# Swapping side chains on a minibinder for a HipA subdomain protein

The target is a HipA N-terminal subdomain 1 domain-containing protein from Blastococcus.

Target sequence: MGLFRKFSYSDGRWSTGGPTAVPFLLLDVHDSGFATVDYRMADASGGRFFLRYEPRFYFDDPDAADPVDAPAEAEGFTRWAREATGAELDPDDVLRLMASPTGAPPQDEVVELTVERMNELAGLPPLEWPTDPHAYAG

Starting binder: MSKEEKIKEIMEAFSPFGSNFGPELLAFLVERIAKKKYGKSVKELSDEELEEILSEIYYAVMEEARGEELTPEEIKKIYEEKKDIMLAFLRGE

Folding the sequences together gives this model.
Amino acid sequence: MGLFRKFSYSDGRWSTGGPTAVPFLLLDVHDSGFATVDYRMADASGGRFFLRYEPRFYFDDPDAADPVDAPAEAEGFTRWAREATGAELDPDDVLRLMASPTGAPPQDEVVELTVERMNELAGLPPLEWPTDPHAYAG
Amino acid sequence: MSKEEKIKEIMEAFSPFGSNFGPELLAFLVERIAKKKYGKSVKELSDEELEEILSEIYYAVMEEARGEELTPEEIKKIYEEKKDIMLAFLRGE
Repeated sequence: MGLFRKFSYSDGRWSTGGPTAVPFLLLDVHDSGFATVDYRMADASGGRFFLRYEPRFYFDDPDAADPVDAPAEAEGFTRWAREATGAELDPDDVLRLMASPTGAPPQDEVVELTVERMNELAGLPPLEWPTDPHAYAG
Repeated sequence: MSKEEKIKEIMEAFSPFGSNFGPELLAFLVERIAKKKYGKSVKELSDEELEEILSEIYYAVMEEARGEELTPEEIKKIYEEKKDIMLAFLRGE
């Protein structure tokens, strides 16, 4: 019971279809509880991290996802943001945004709020979240 | 009533089938609907506007999630029992 929704960012806009160009970002919101962020740069490099929870902590299942190398992914996302939006990020701000690698309780009550902070930080346009309550009844 | 007790009451109102629609998601969605429908934050809503949004969310979620276990009358009864607590939570009281 929460939002299950995939978004992609490419060519200066969010959409619900797949990405149309590089650089791109894929955002997979799971039950409003956590999100997966996949980023890809024009040189085919990229990475993945999570917002609010890593899946292994969210599901209490160590095989739900590989552990994230948080410093490496923070640096990678910084490079992605520079390429995609021109934003100059501090990797420490990205680290604070990312899900705790030890499963510490998150700051945000729903992952949609964490996504909004990511978008502001990275120079991304705001997402248009569904306002139909049925989208959250899951 | 304490914040913890309000949270438990809200979870009970939305979780008759084991559903986990929680107070945090409720608060998030109320803010978004208030902005879209009235151009207002939750603080700026009249009591009537807030109750309208709450009832829309509650019935939409419960009708989708209820399965075979609750009748429309039972869903309404739970709403009427929990409405004031949900409103107080959304006001930050």

Nothing here is measured: every structure and every effect on binding is a computed prediction.

## 1. S19E and R32V

The outcome of S19E with R32V is a predicted gain in binding. On the binder's second helix, Val32 gives up arginine's salt bridge to target Glu116 and rests against target Trp129 and Thr131, plausibly a good setting for a compact hydrophobic group. In the binder's loop, position 19 loses its contact with target Met1. Either swap could be responsible, and both enter the running best.

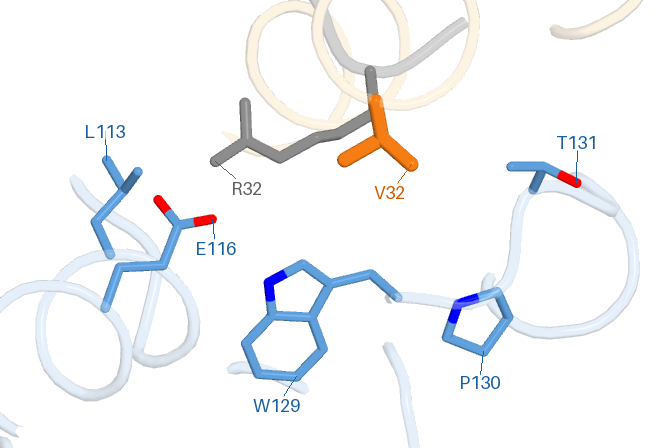
R32V near target Glu116, Trp129 and Thr131, with the old side chain gray, the new one orange and target residues blue. The close-ups each come from a single predicted structure, whose polar contacts are dashed; a bond that most other predictions lack is treated as absent in the text.

## 2. E24R, F28K and V32R

When it comes to E24R, F28K and V32R, predicted binding gets far worse, and no reliable pose emerges. In the running best, binder Phe28 lies against target Val110, Glu112, Leu113, Trp129 and Tyr136. Burying lysine in that largely hydrophobic patch is probably costly, though the two arginines may contribute.

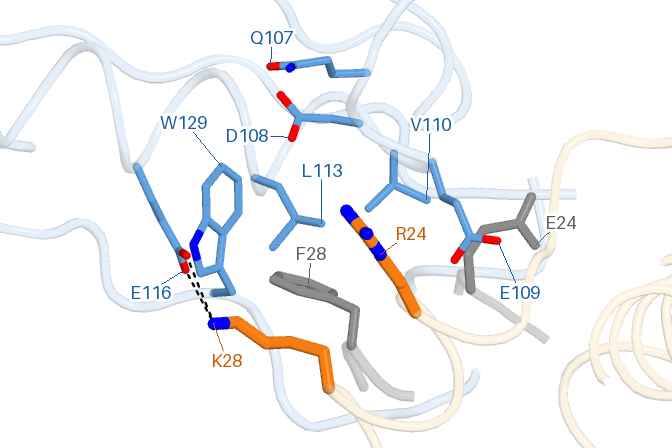
F28K and E24R near target Glu109, Val110, Leu113 and Trp129.

## 3. N20F, F21K and A60M

The N20F, F21K and A60M variant sharply reduces predicted binding and leaves the pose uncertain. Lysine replaces a binder loop ring that contacts target Met1 and Tyr136. Larger groups also replace binder Asn20, which grazes Met1, and third-helix Ala60, beside target Pro133 and His134. Lost hydrophobic contact and crowding are both possible causes.

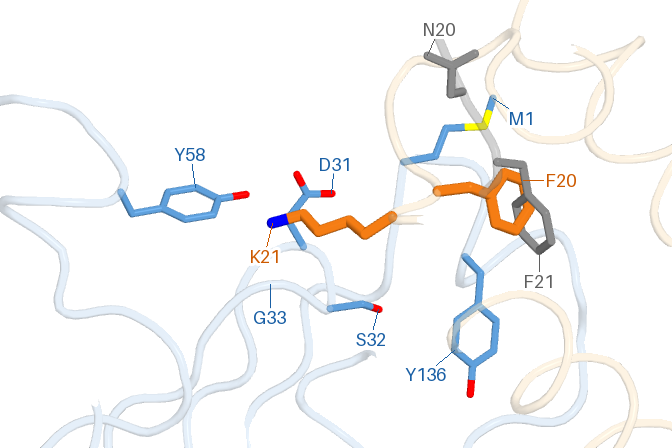
F21K and N20F laid onto the earlier design's pose, near target Met1 and Tyr136.

## 4. N20H and I33Y

Bearing N20H and I33Y, the binder is predicted to bind far less strongly, with no dependable placement. Binder Ile33 ordinarily sits against target Thr131, where tyrosine may fit poorly. Asn20 hardly reaches the target, so any harm from histidine might involve the shape of the binder's loop.

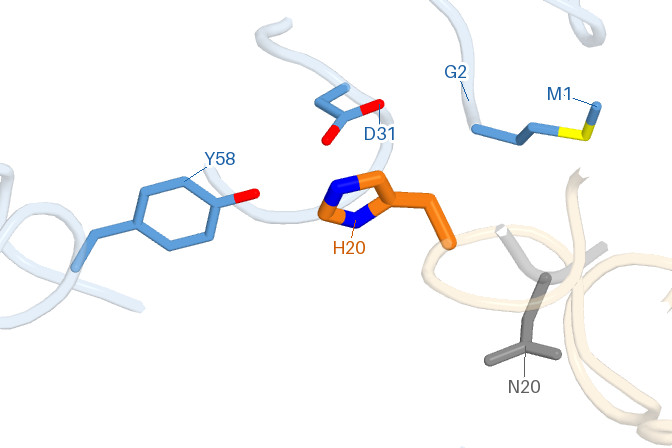
N20H laid onto the earlier design's pose, near target Met1, Gly2 and Asp31.

## 5. L25Q and K36E

Following L25Q and K36E, the complex shows impaired predicted binding. Binder Gln25 keeps leucine's contact with target Val110 and forms a hydrogen bond to target Ser32, but loses target Tyr136. The new bond may not repay the lost nonpolar packing. Binder position 36 still touches target Thr131, although its reversed charge could also matter.

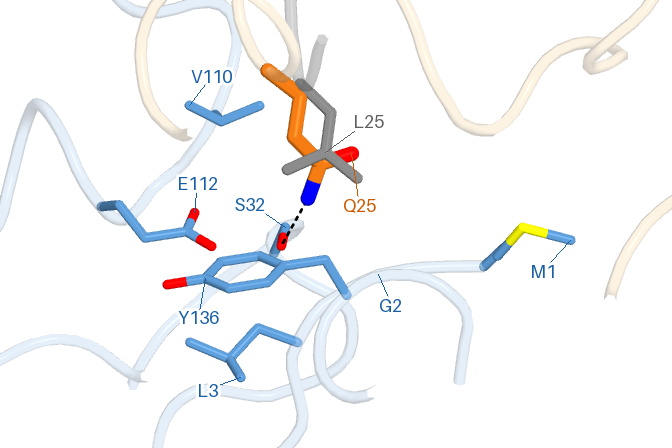
L25Q near target Ser32, Val110 and Tyr136.

## 6. E24Q, F28L and I33K

The outcome of E24Q, F28L and I33K is a large predicted loss of binding, without a trustworthy pose. Leucine keeps binder position 28 hydrophobic but offers less surface than a ring, so greasiness alone may not suffice. Lysine, however, also puts a charge where binder Ile33 meets target Thr131, and the effect of Gln24 cannot be separated out.

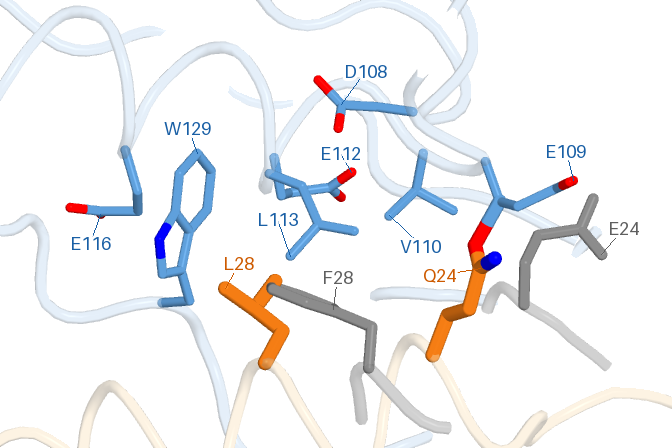
F28L and E24Q near target Glu109, Val110, Leu113 and Trp129.

## 7. E19Q, E24F and F28D

With E19Q, E24F and F28D, predicted binding gets much worse and the docking becomes uncertain. Binder Glu19 has no lasting target contact to lose, while Glu24 lies along target Asp108 and Glu109. The likeliest cause is Asp28, which brings a short, negative side chain to a hydrophobic patch bordered by target Glu112.

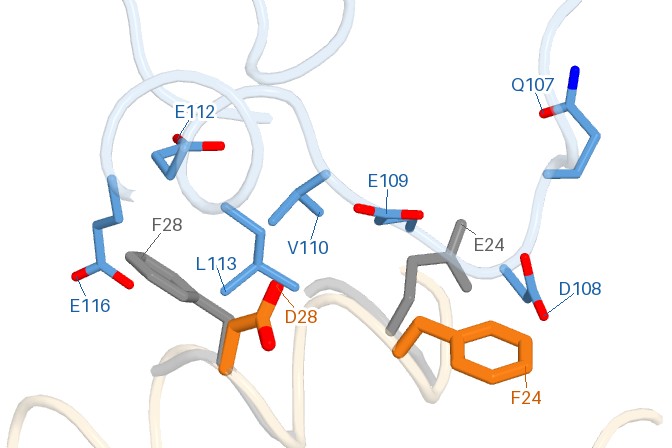
F28D and E24F laid onto the earlier design's pose, near target Glu109, Val110, Glu112 and Leu113.

## 8. E19D and E64F

The E19D and E64F variant greatly reduces predicted binding, and its placement is unreliable. Binder Glu64, on the third helix, touches target Ala137, and an aromatic ring may be ill suited to that edge. Shortening Glu19 could instead disturb the binder's loop. The contacts do not settle the matter.

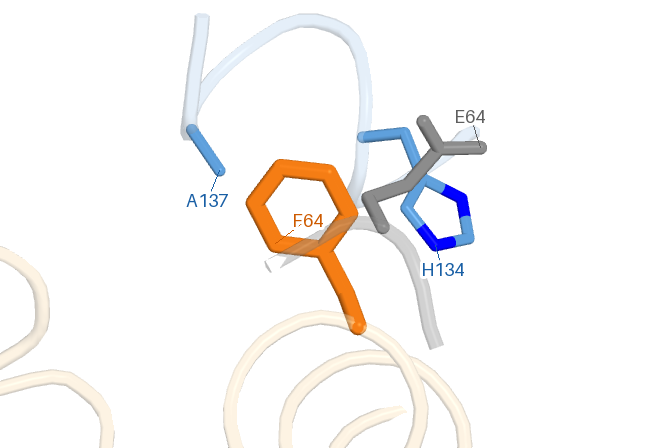
E64F near target His134 and Ala137.

## 9. L25V and E31K

Bearing L25V and E31K, the binder is predicted to bind more strongly. Binder Val25 lets go of target Val110 but, unlike the earlier glutamine, stays against target Tyr136. Binder position 31, previously without a steady partner, now forms a salt bridge to target Glu116, the acid once paired with binder Arg32. Combining that charge pair with Val32's packing may explain the gain, though neither swap is tested alone. Both join the running best.

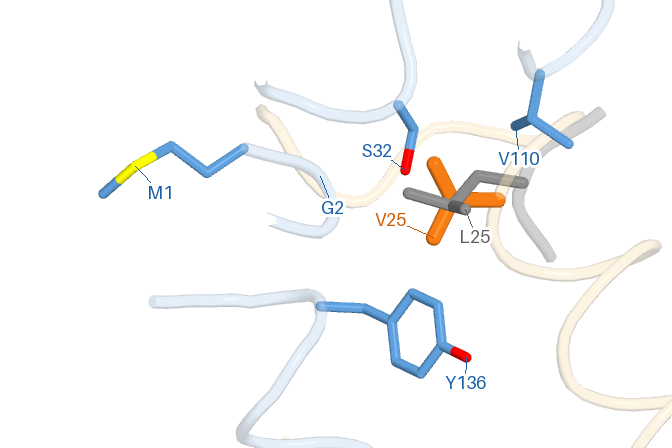
L25V near target Val110 and Tyr136.

## 10. K31Q and E64R

Following K31Q and E64R, the complex shows essentially unchanged predicted binding. Binder Gln31 loses the salt bridge and only brushes target Leu113 and Glu116. Binder Arg64 keeps glutamate's contact with target His134 and adds a hydrogen bond to it. The effects may cancel, or both may be small. The running best stands.

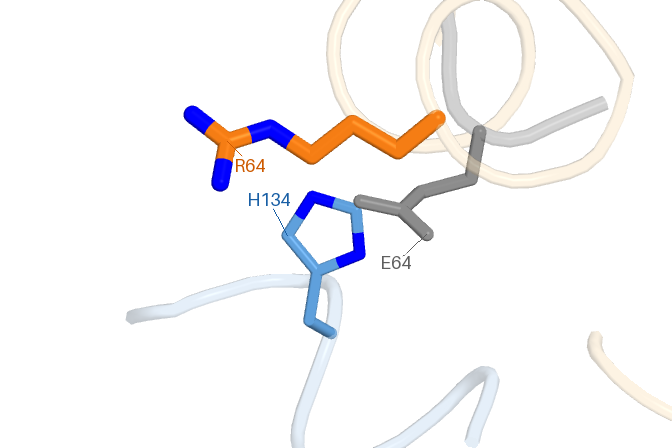
E64R beside target His134.

## 11. V32F and I33N

The outcome of V32F with I33N is a steep predicted loss of binding, with no convincing pose. Binder Val32 and Ile33 normally present branched hydrophobic groups to target Trp129 and Thr131, respectively. Phenylalanine may be too bulky for the first spot, and asparagine too polar for the second.

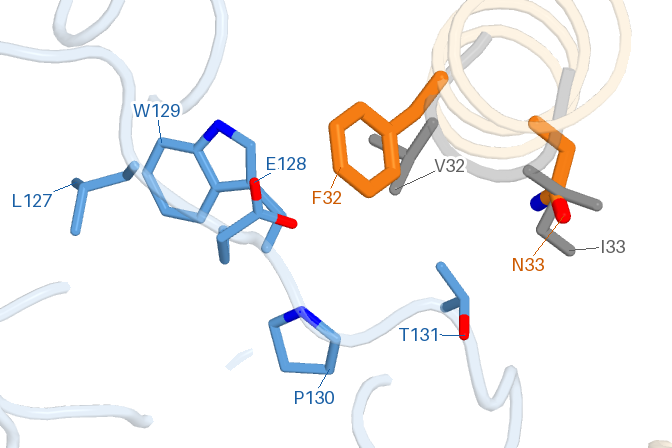
V32F and I33N near target Trp129, Pro130 and Thr131.

## 12. L29F and K31N

When it comes to L29F and K31N, predicted binding gets worse. Binder Phe29 retains leucine's contacts with target Thr131, Pro133 and Tyr136 and adds Asp132. Yet binder Ile57 and Ala60 lose Pro133, suggesting that the ring wedges the third helix away. Binder Asn31 also gives up the salt bridge to target Glu116.

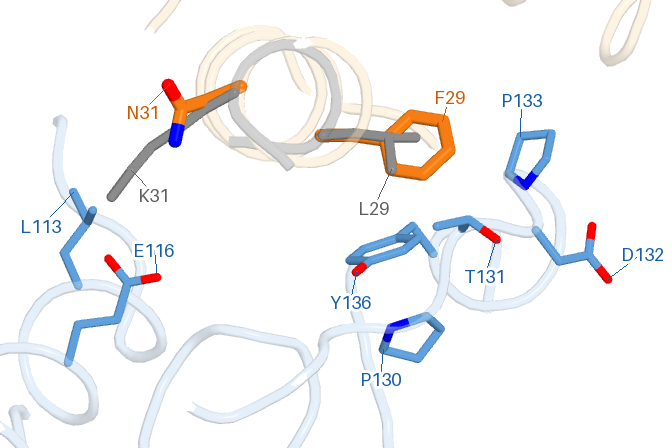
L29F and K31N near target Glu116, Thr131, Pro133 and Tyr136.

## 13. E24Y and A60L

What the E24Y and A60L variant does to predicted binding is essentially nothing. Binder Tyr24 keeps target Asp108 but loses Glu109, and binder Leu60 still meets target Pro133. Small gains and losses elsewhere may offset each other. Both positions evidently tolerate some bulk, which argues against size alone explaining the earlier results with Phe24 and Met60. Neither swap is kept.

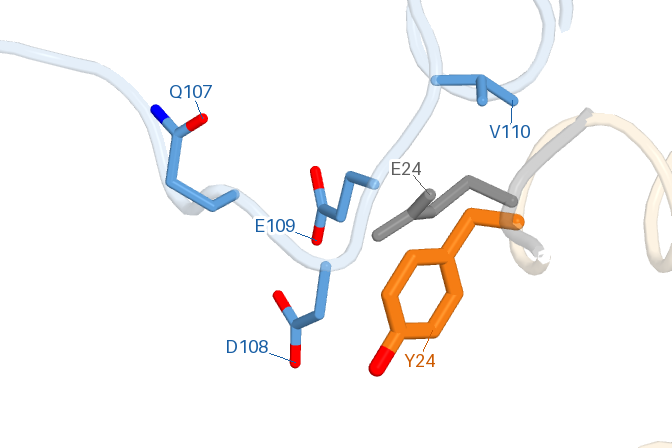
E24Y near target Asp108 and Glu109.

## 14. N20R, E24K and F28Y

Bearing N20R, E24K and F28Y, the binder is predicted to bind much less strongly. Binder Tyr28 hydrogen-bonds to target Glu116 and Trp129 but loses Tyr136, so its hydroxyl may pull the ring from its seat. Binder Lys24, although beside target Asp108 and Glu109, comes close to the like charge of target Arg52. Binder Arg20 still touches target Met1.

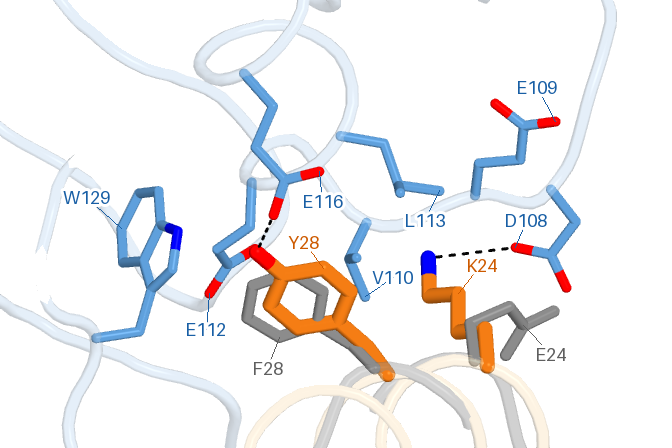
F28Y and E24K near target Asp108, Glu109, Glu116 and Trp129.

## 15. A60S, V61A and E64D

Following A60S, V61A and E64D, the complex shows improved predicted binding. On the binder's third helix, Ser60 stays against target Pro133, Ala61 moves from target Ala137 to Pro133, and Asp64 only skims target His134.

Binder Phe17, on the first helix, now reaches target Met1, Pro133 and His134, while binder Phe21 releases target Tyr136 and Ala137. Shorter side chains at 61 and 64 may let the target settle against Phe17. All three swaps enter the running best.

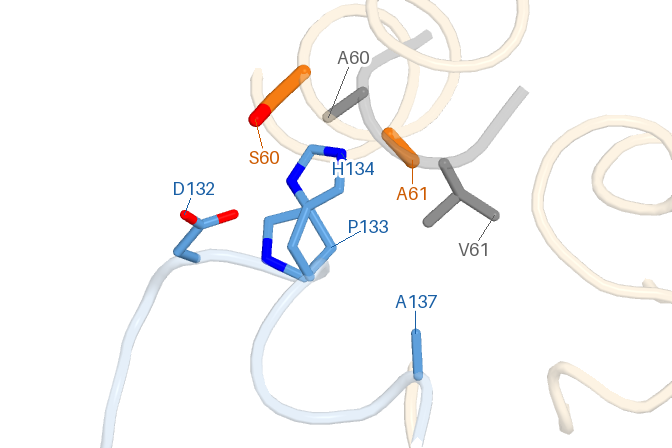
A60S and V61A near target Pro133, His134 and Ala137.

## 16. E24L, K31L and A61T

The outcome of E24L, K31L and A61T is a predicted loss of binding. Binder Leu24 loses target Val110, and binder Leu31 has only a glancing contact with target Leu113 in place of the Glu116 salt bridge. Binder Thr61 still meets target Pro133, but binder Ser60 loses Pro133, Phe17 loses target Met1, and Lys3 loses its salt bridge to target Asp108. The spread of losses suggests a shifted fit.

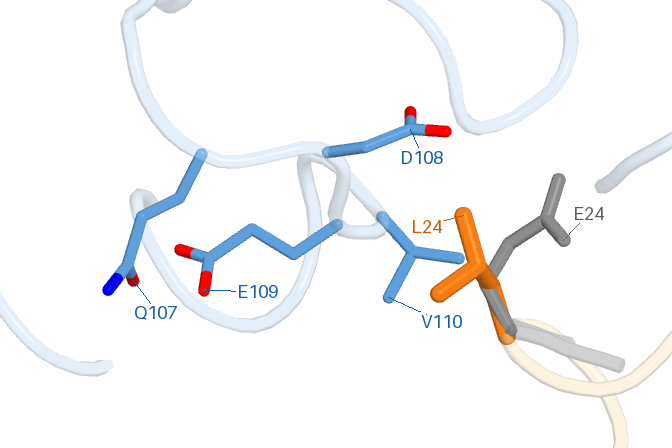
E24L near target Asp108, Glu109 and Val110.

## The final design and what the target wants

The overall best is variant 15, carrying S19E, L25V, E31K, R32V, A60S, V61A and E64D. Its predicted binding is far better than the starting binder's, and its interface is modelled with confidence.

Final binder: MSKEEKIKEIMEAFSPFGENFGPEVLAFLVKVIAKKKYGKSVKELSDEELEEILSEIYYSAMEDARGEELTPEEIKKIYEEKKDIMLAFLRGE

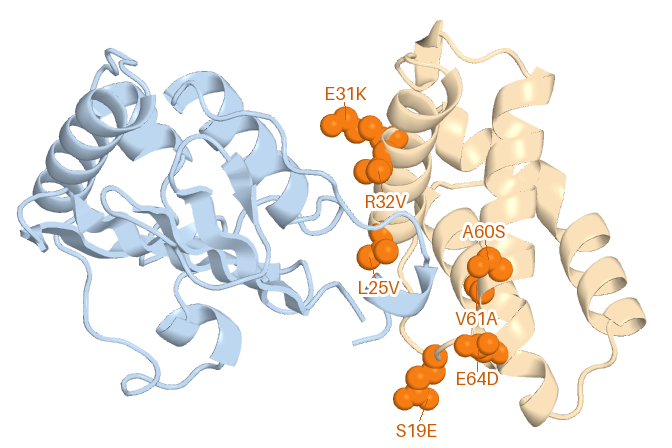
The final complex, with the target pale blue, the binder pale orange and side chains that differ from the start as orange spheres.

Because the swaps come in groups, advice for any one position is an inference. The predictions favor a hydrophobic face on the binder's second helix, centered on Phe28 against target Val110, Leu113, Trp129 and Tyr136. Around it they favor aliphatic binder residues: Val25 on target Tyr136, Leu29 on Thr131, Pro133 and Tyr136, Val32 on Trp129, and Ile33 on Thr131.

Near target Pro133, they favor binder Ile57 with short side chains at 60, 61 and 64, alongside the Phe17 ring. Binder Phe21 covers target Met1. At the rim, binder Lys31 and Lys3 pair with target Glu116 and Asp108, though the Lys31 bridge can be traded away, and binder position 24 accepts glutamate or tyrosine.

The predictions argue against replacing binder Asn20, Phe28 or Ile33, since every variant that does so fares far worse. They also discourage polar groups within the hydrophobic face, rings at binder positions 29, 32 and 64, and positive charge at position 24, close to target Arg52.